Designing a minibinder against a CMP/dCMP-type deaminase domain-containing protein

Covering nonpolar surface without stranding polar atoms is the problem posed by this site on a CMP/dCMP-type deaminase domain-containing protein. Its helices and loops mix aromatic rings and prolines with polar side chains and backbone groups. All complexes here are computer models, and every binding outcome is predicted from them rather than measured.

Target sequence: MNEYSSLLIRSIELARREANQGQLPFSALLARKGNVLIEAGNTSVTDGDVTRHSVMNLVSRAHQQFSLDELKQCTLFTNSEPCAMCSGAIYWAGISRVVFGCSGKALQQIAGQAIDVSCRDIFKHCHPTIDVIGPIEEELALELIMEFWPHPS

Starting binder, 76 residues: GLTLEEAIRELERIAKLNRPEIFKALGEFLKRLVKEGILTKEEVEEQWNIIRNNTLHAPEMLKDLAEFVKRKMEEQ

Computed backbone of the complex, before any changes:
């Protein structure tokens, strides 16, 4: 539990930095044995491409830099539960473990529009299975999300 | 109170902000529109949901909101 929290918190800090620079408040990082190999943000605004979620950007770069055997040893950290698109990409990348901050359901309550299926529901159809840890640090992760979409009530 | 020209200028200003600033400023402005009697709380909720569901296109959505506000103020 403590080994995941520090890198999960780092993903929340990265997402906050992305938001302060005008991007959507989302991030992902890839680590092996506690060492961060890749950090990525959501670039859908600047790329003009709805598929440029942080996890998608991370997976694309990871595939270019690392072998399948290396990726099997990696853990992906992200401040929010991967959507269905990103969950599929994690599977195809061969990444064996995902740690996420806030749940997709909690995110949907604040940010709106979502594909209403959990990453666990998708991964249970995957072989080999993907290890999922989360939500963790969910209150901290949601704090950023609520700051980005502060309801007008 | 708030004039039509002031409302449109504020929405144009908000549309030029960075994304987190857009939603913060929009939320405050929508609260003001309720306070001024220009929109109901229900209309604000609807507009908030439309815009946050289209976050990538928030500046474009603010133009649509400006037209909606214009119609509401002209009806009064």
């Amino acid at each position: 539990m403590n080994e995941y929290s520090s890198l999960l918190i780092r993903s929340i800090e990265l997402a906050r930095r992305e938001a302060n620079q005008g991007q959507l408040p989302f991030s992902a990082l890839l680590a092996r044995k506690g060492n961060v190999l890749i950090e990525a943000g959501n670039t859908s605004v600047t790329d003009g491409d709805v598929t440029r979620h942080s996890v998608m950007n991370l997976v694309s770069r990871a595939h270019q830099q690392f072998s399948l055997d290396e990726l099997k040893q990696c853990t992906l950290f992200t401040n929010s539960e991967p959507c269905a698109m990103c969950s599929g990409a994690i599977y195809w990348a061969g990444i064996s473990r995902v740690v996420f901050g806030c749940s997709g359901k909690a995110l949907q309550q604040i940010a709106g529009q979502a594909i209403d299926v959990s990453c666990r529901d998708i991964f249970k159809h995957c072989h080999p299975t993907i290890d999922v840890i989360g939500p963790i640090e969910e209150e901290l992760a949601l704090e950023l999300i609520m700051e980005f979409w502060p309801h007008p009530s | 109170g708030l004039t039509l020209e002031e409302a449109i200028r504020e929405l144009e200003r908000i549309a030029k902000l960075n994304r987190p600033e857009i939603f913060k400023a929009l939320g405050e402005f929508l609260k003001r529109l309720v306070k001024e009697g220009i929109l109901t709380k229900e209309e604000v909720e609807e507009q908030w949901n439309i815009i946050r569901n289209n976050t990538l296109h928030a500046p474009e959505m603010l133009k649509d909101l400006a037209e909606f506000v214009k119609r509401k103020m002209e009806e009064q």

Every substitution is in the binder, and each design is built on and compared with the running best, initially the starting binder.

What does K24W+L56Y do? Binder K24 grazes target P150, while loop residue L56 rests against target L24, S44, V45 and V50. Computed binding goes down sharply, and no reliable complex emerges. Tyrosine may be too large for the leucine's niche, though the tryptophan could also contribute.

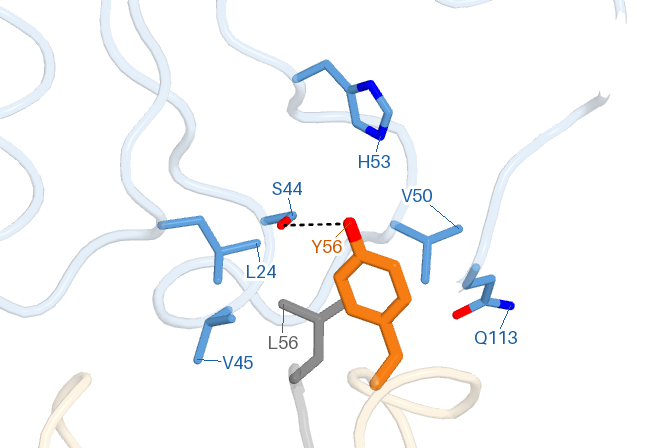
L56Y, with the old side chain gray, the new one orange, and target residues including L24, S44, V45 and V50 blue. The close-ups each come from a single predicted structure, whose polar contacts are dashed; only those that persist from model to model count as bonds in the text.

How does G27M+W48F fare? G27 in binder helix 2 lies near target P150 and P152, and W48 in helix 3 spans target W149 through P152. Predicted affinity is much lower, and the binder's placement is uncertain. The smaller ring may cover too little of this loop, or methionine may crowd it.

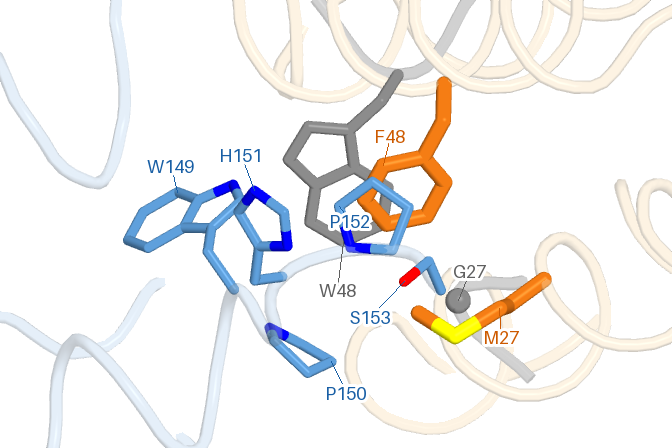
W48F and G27M beside target W149, P150, H151 and P152.

What follows from F23M+E45K? Binder F23 in helix 2 meets target F148 and W149, and binder E45 in helix 3 hydrogen-bonds to target H151. The pair is expected to hurt badly and yields no dependable structure. Losing an aromatic partner and losing a hydrogen-bond acceptor are both plausible causes.

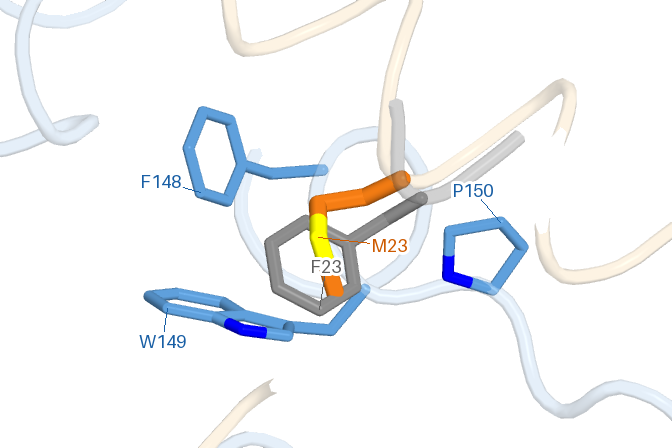
F23M near target F148, W149 and P150.

Does G27D+R52Y help or hurt? Binder G27 skirts the target prolines, while R52 in helix 3 hydrogen-bonds to the backbone of target I110 and touches A111. The predicted effect is strongly negative, with the binding arrangement unresolved. Tyrosine may fail to reproduce arginine's backbone bond, and aspartate may be costly to bury beside prolines.

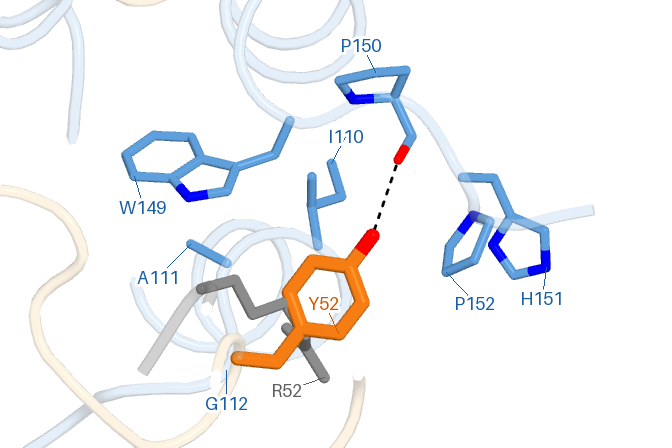
R52Y with target I110, A111, G112 and W149.

What about R19L+R52Y? The same change at the arginine bonded to target I110 now accompanies replacement of R19 in binder helix 2, which contacts target G22, V45 and F148. The modelled interaction gets far weaker, and no trustworthy geometry remains. The shared R52Y is a suspect, although neither design isolates it.

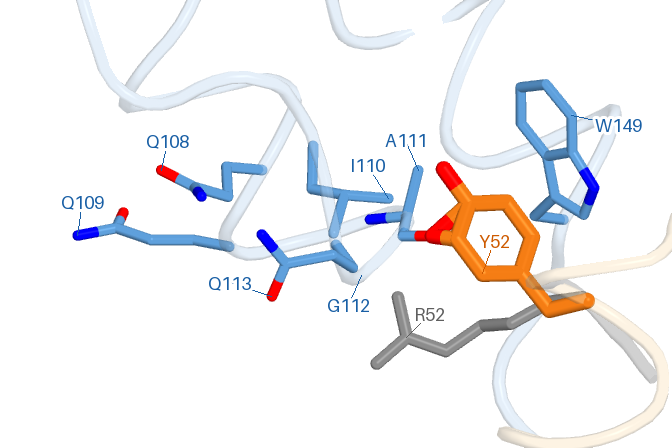
R52Y against target Q108 through Q113 and W149.

Where does W48R+L56F lead? Binder W48 lies along target W149 through P152, and binder L56 occupies the patch around target V45 and V50. Computed binding falls steeply, leaving the contacts undetermined. Arginine probably replaces a broad aromatic face poorly, and phenylalanine, like tyrosine, may overfill the leucine's space.

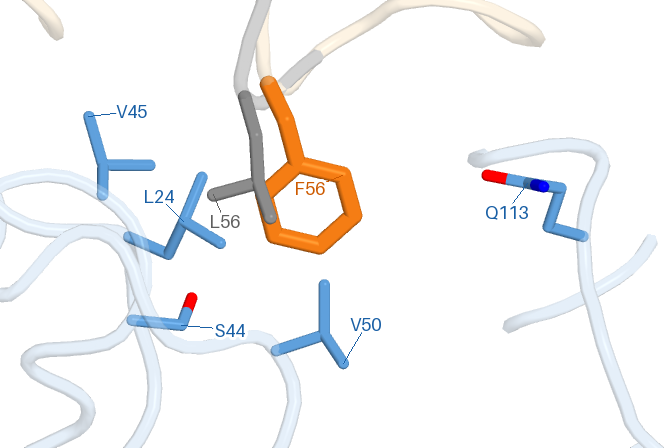
L56F among target L24, S44, V45 and V50.

What is the effect of N18S+K24E? Binder loop residue N18 touches target G22, and binder K24 only brushes target P150. Predicted affinity is lower. The complex cannot be modelled reliably, so contacts offer no explanation.

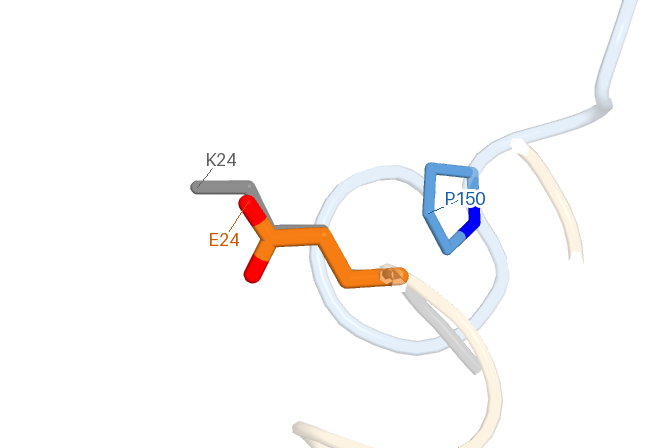
K24E beside target P150.

What comes of E45W+R52E? Binder E45 hydrogen-bonds to target H151, and binder R52 to the backbone of target I110. The modelled interaction gets much weaker, with no credible arrangement of the two chains. Glutamate cannot donate a hydrogen bond as arginine does, and tryptophan lacks glutamate's acceptor oxygens, so both polar links may be lost.

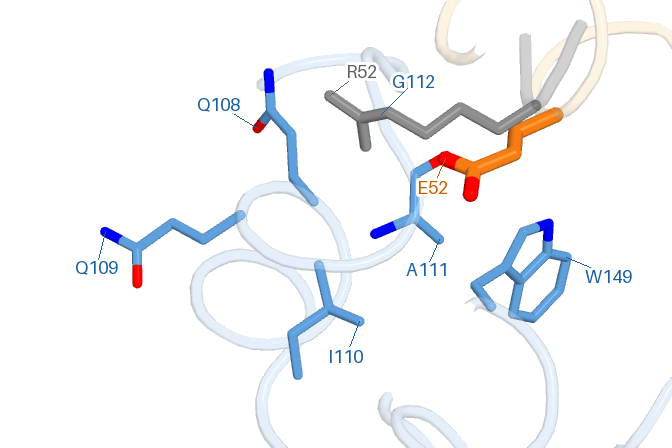
R52E near target I110, A111, G112 and W149.

How does P20M+N53D compare? P20, early in binder helix 2, contacts target A19 and F148, while N53 in helix 3 touches target Q113 and hydrogen-bonds to its backbone. Computed binding goes up, and this becomes the running best. M20 keeps proline's partners and reaches target E147, D53 retains the backbone bond, and binder R52 gains contact with target G112 and W149. Methionine's longer, flexible chain may cover the surface better, but either substitution could be responsible.

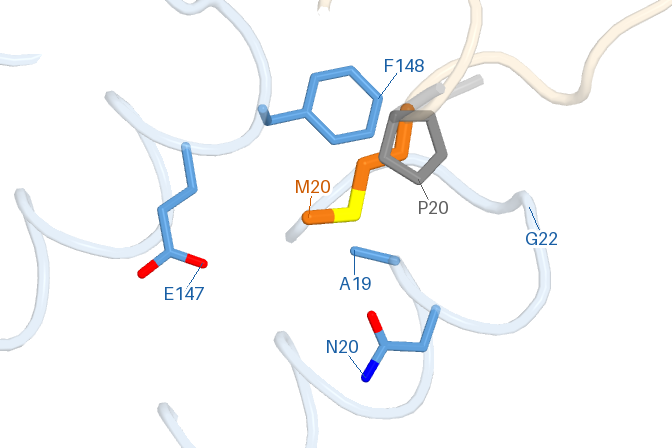
P20M with target A19, N20, E147 and F148.

What happens with N18L+D53N? Binder N18 sits against target G22, and binder D53 bonds to the backbone of target Q113. The predicted effect is negative. L18 still meets G22, and N53 both touches Q113 and bonds to it, but binder R52 loses contact with target W149. Aspartate may help position the neighboring arginine, although a cost from the leucine cannot be excluded.

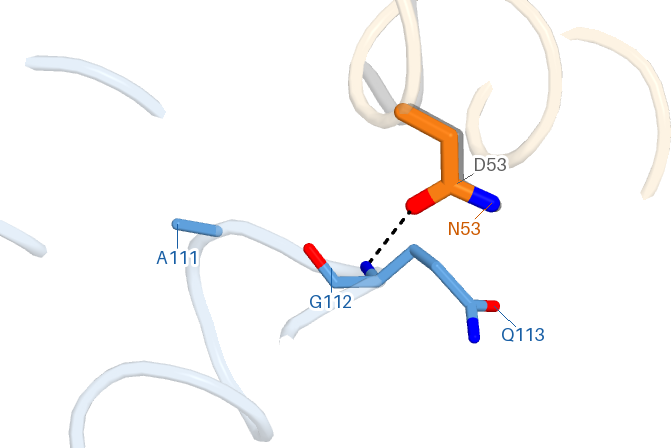
D53N beside target A111, G112 and Q113.

How does K24L+T55W turn out? Binder K24 has only glancing contact with target P150, while binder loop residue T55 lies against target W149 and hydrogen-bonds to it. Predicted affinity is far lower, and the model is too uncertain to show new contacts. A bulky indole probably cannot fit where the small threonine makes its bond, though K24L may share the blame.

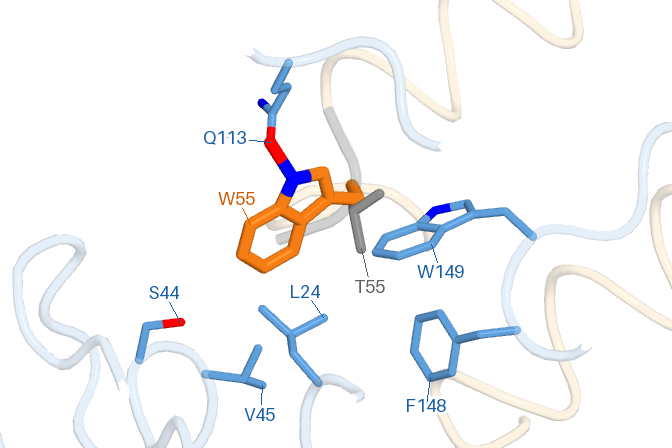
T55W among target L24, V45, F148 and W149.

What does R19L+F23W bring? Binder R19 contacts target V45 and F148 in the running best, and binder F23 meets target F148 and W149. Computed binding goes down a long way. Both new side chains keep those partners, and L19 adds target L24, so the contacts do not explain the loss. Touching more residues need not mean fitting them better.

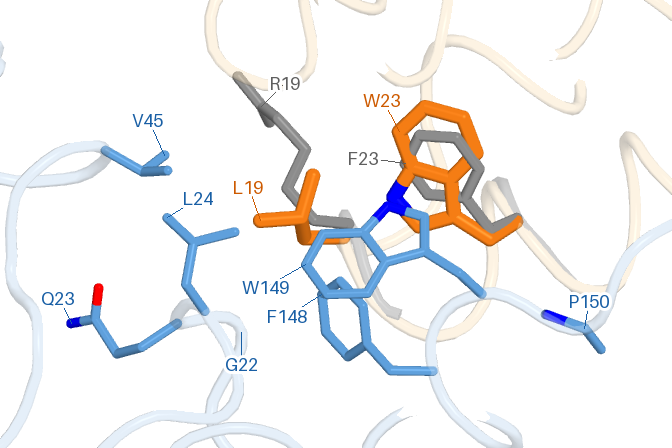
R19L and F23W with target L24, V45, F148 and W149.

Which way does R19P+V44M move the prediction? R19, at the start of binder helix 2, rests on target V45 and F148, and V44 in helix 3 touches target P152. The modelled interaction gets much stronger, making this the running best. P19 keeps the arginine's partners and adds target G22, M44 stays on P152, and binder M20 shifts from target E147 to N20. Proline often suits a helix's first turn and may stiffen this one, while methionine may fit more closely against P152. Their contributions cannot be separated.

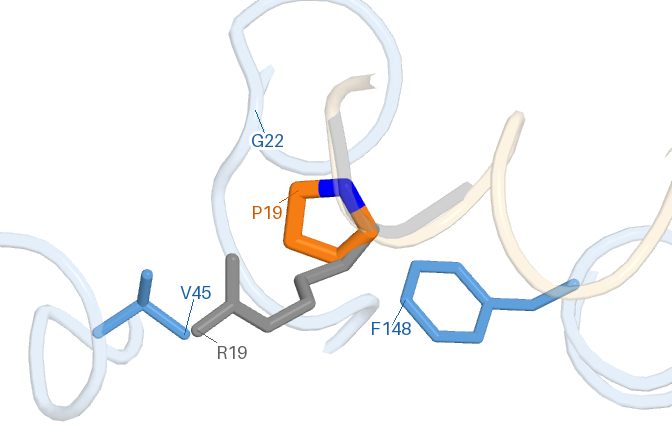
R19P against target G22, V45 and F148.

What results from M20R+D53N? Binder M20 covers target A19, N20 and F148, and binder D53 touches target Q113 and bonds to its backbone. The pair is expected to hurt greatly. R20 gains a hydrogen bond to target N20 and a salt bridge with E147, but also comes near the positive charge of target R16. N53 keeps the backbone bond, while binder P19 loses target F148 and binder R52 loses target G112 and W149. Repulsion and looser packing may outweigh the new polar links, and both designs containing D53N part R52 from W149.

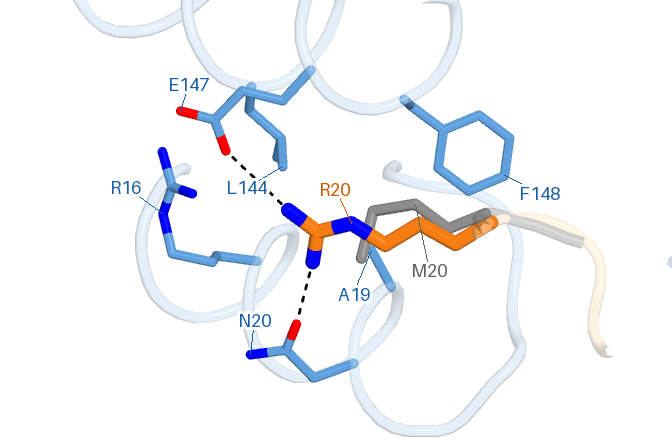
M20R among target R16, A19, N20, E147 and F148.

How does K24R+R52A perform? Binder K24 grazes target P150, whereas binder R52 bonds to the backbone of target I110 and lies against A111, G112 and W149. Predicted affinity is much lower. A52 makes no such bond and scarcely reaches A111 and W149, and R24 only skims target E147 and P150. Binder N18 and M20 also lose target G22 and N20, respectively. Removing the long arginine is the likelier cause, consistent with the large predicted losses in the designs with tyrosine or glutamate there.

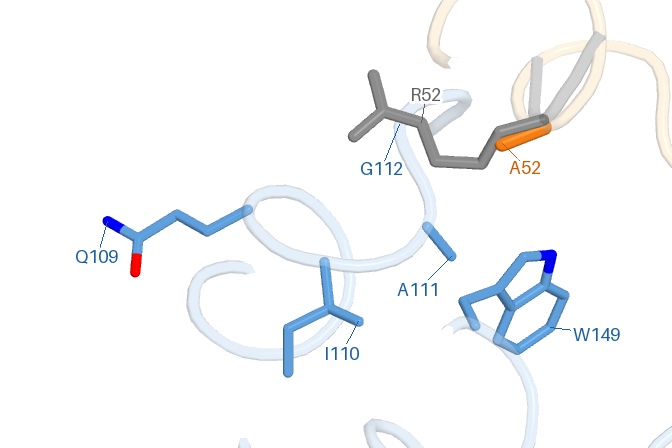
R52A beside target I110, A111, G112 and W149.

What does P19Q+M44F do to the complex? Binder P19 sits on target G22, V45 and F148, and binder M44 on target P152. Computed binding drops heavily, and the binder has no well-defined position. Glutamine may give up useful rigidity at the helix start, or phenylalanine's stiff ring may not fit where methionine can bend.

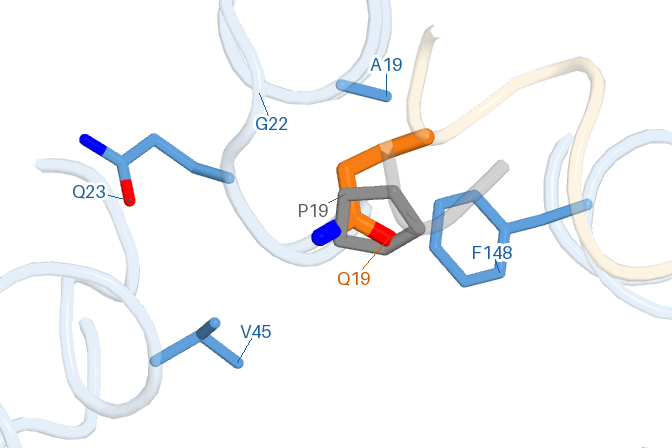
P19Q near target G22, V45 and F148.

And M20L+K31S? Binder M20 contacts target A19, N20 and F148, while K31, farther along helix 2, leans on target P152. The predicted effect is strongly negative. L20 retains only F148, S31 hardly reaches target P152 and S153, and binder N18 loses target G22. Both replacements are shorter, which suggests that reach matters at one or both positions.

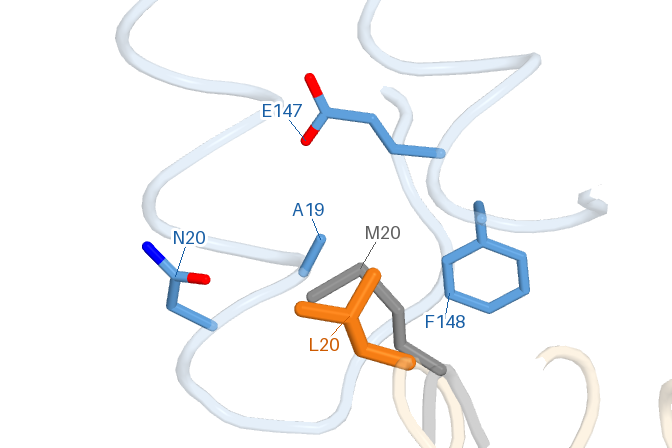
M20L with target A19, N20, E147 and F148.

What is the outcome of I22M+G27S? In binder helix 2, I22 has no consistent contact with the target, and G27 just brushes target P152. Predicted affinity is higher, and this design becomes the running best. S27 nestles against target P150 and P152 and hydrogen-bonds to the P150 backbone, and binder L30 gains contact with P152. Serine seems small enough to fill the gap while offering a hydrogen-bond donor, which the methionine and aspartate side chains lack. M22 makes no lasting target contact, but could act through the binder's fold.

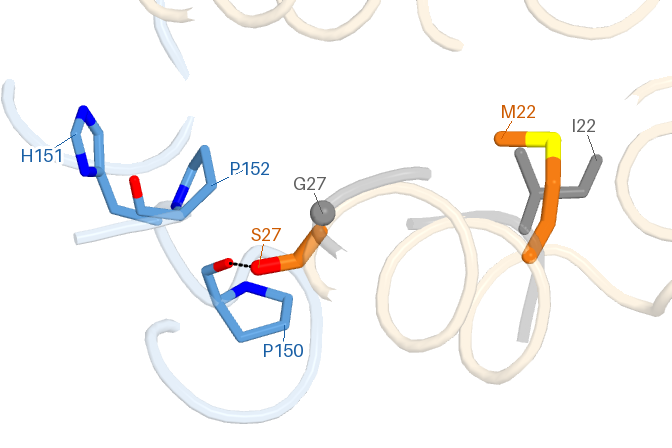
G27S and I22M, shown with target P150, H151 and P152.

How does K24I+E45D affect binding? In the running best, binder K24 touches target E147 and forms a salt bridge with it, and binder E45 touches and hydrogen-bonds to target H151. Computed binding is about the same, so the running best stands. I24 trades the salt bridge for contact with target P150, and the shorter D45 only grazes H151 and P152. The new nonpolar contact may offset the lost polar links, or those links may contribute little.

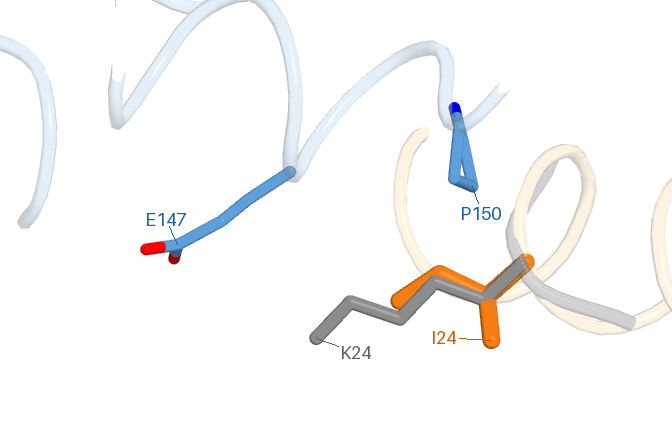
K24I beside target E147 and P150.

The best design overall carries R19P+P20M+I22M+G27S+V44M+N53D. Its predicted affinity is far higher than the starting binder's, and its interface is modelled with confidence.

Final binder sequence: GLTLEEAIRELERIAKLNPMEMFKALSEFLKRLVKEGILTKEEMEEQWNIIRDNTLHAPEMLKDLAEFVKRKMEEQ

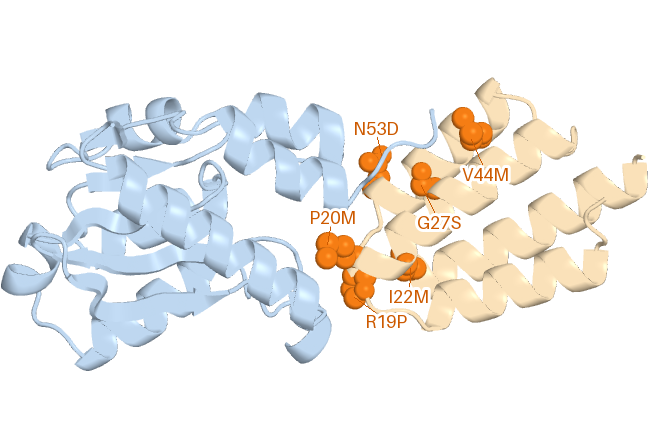
The whole final complex, with the target pale blue, the binder pale orange, and side chains that differ from the start as orange spheres.

The predictions favor a binder that closely surrounds the target stretch from F148 to P152. Aromatic F23 and W48 on the binder cover its rings, binder L30, K31 and M44 gather around target P152, and small hydroxyl side chains at binder positions 27 and 55 hydrogen-bond to the target's P150 backbone and W149. Near target A19, G22 and F148, they favor proline followed by a flexible methionine at binder positions 19 and 20, with leucine at 56 on the patch around target V45 and V50. Along the target backbone from I110 to Q113, they favor arginine at binder position 52 and aspartate at 53. The polar links made by binder K24 and E45 appear more negotiable.

Because substitutions come in pairs, each single-position preference is an inference. With that caution, the predictions argue against larger aromatic rings at binder positions 23, 55 and 56, bulky or charged residues at 27, a positive charge at 20 near target R16, shorter side chains at 20 and 31 together, and replacing W48 or R52.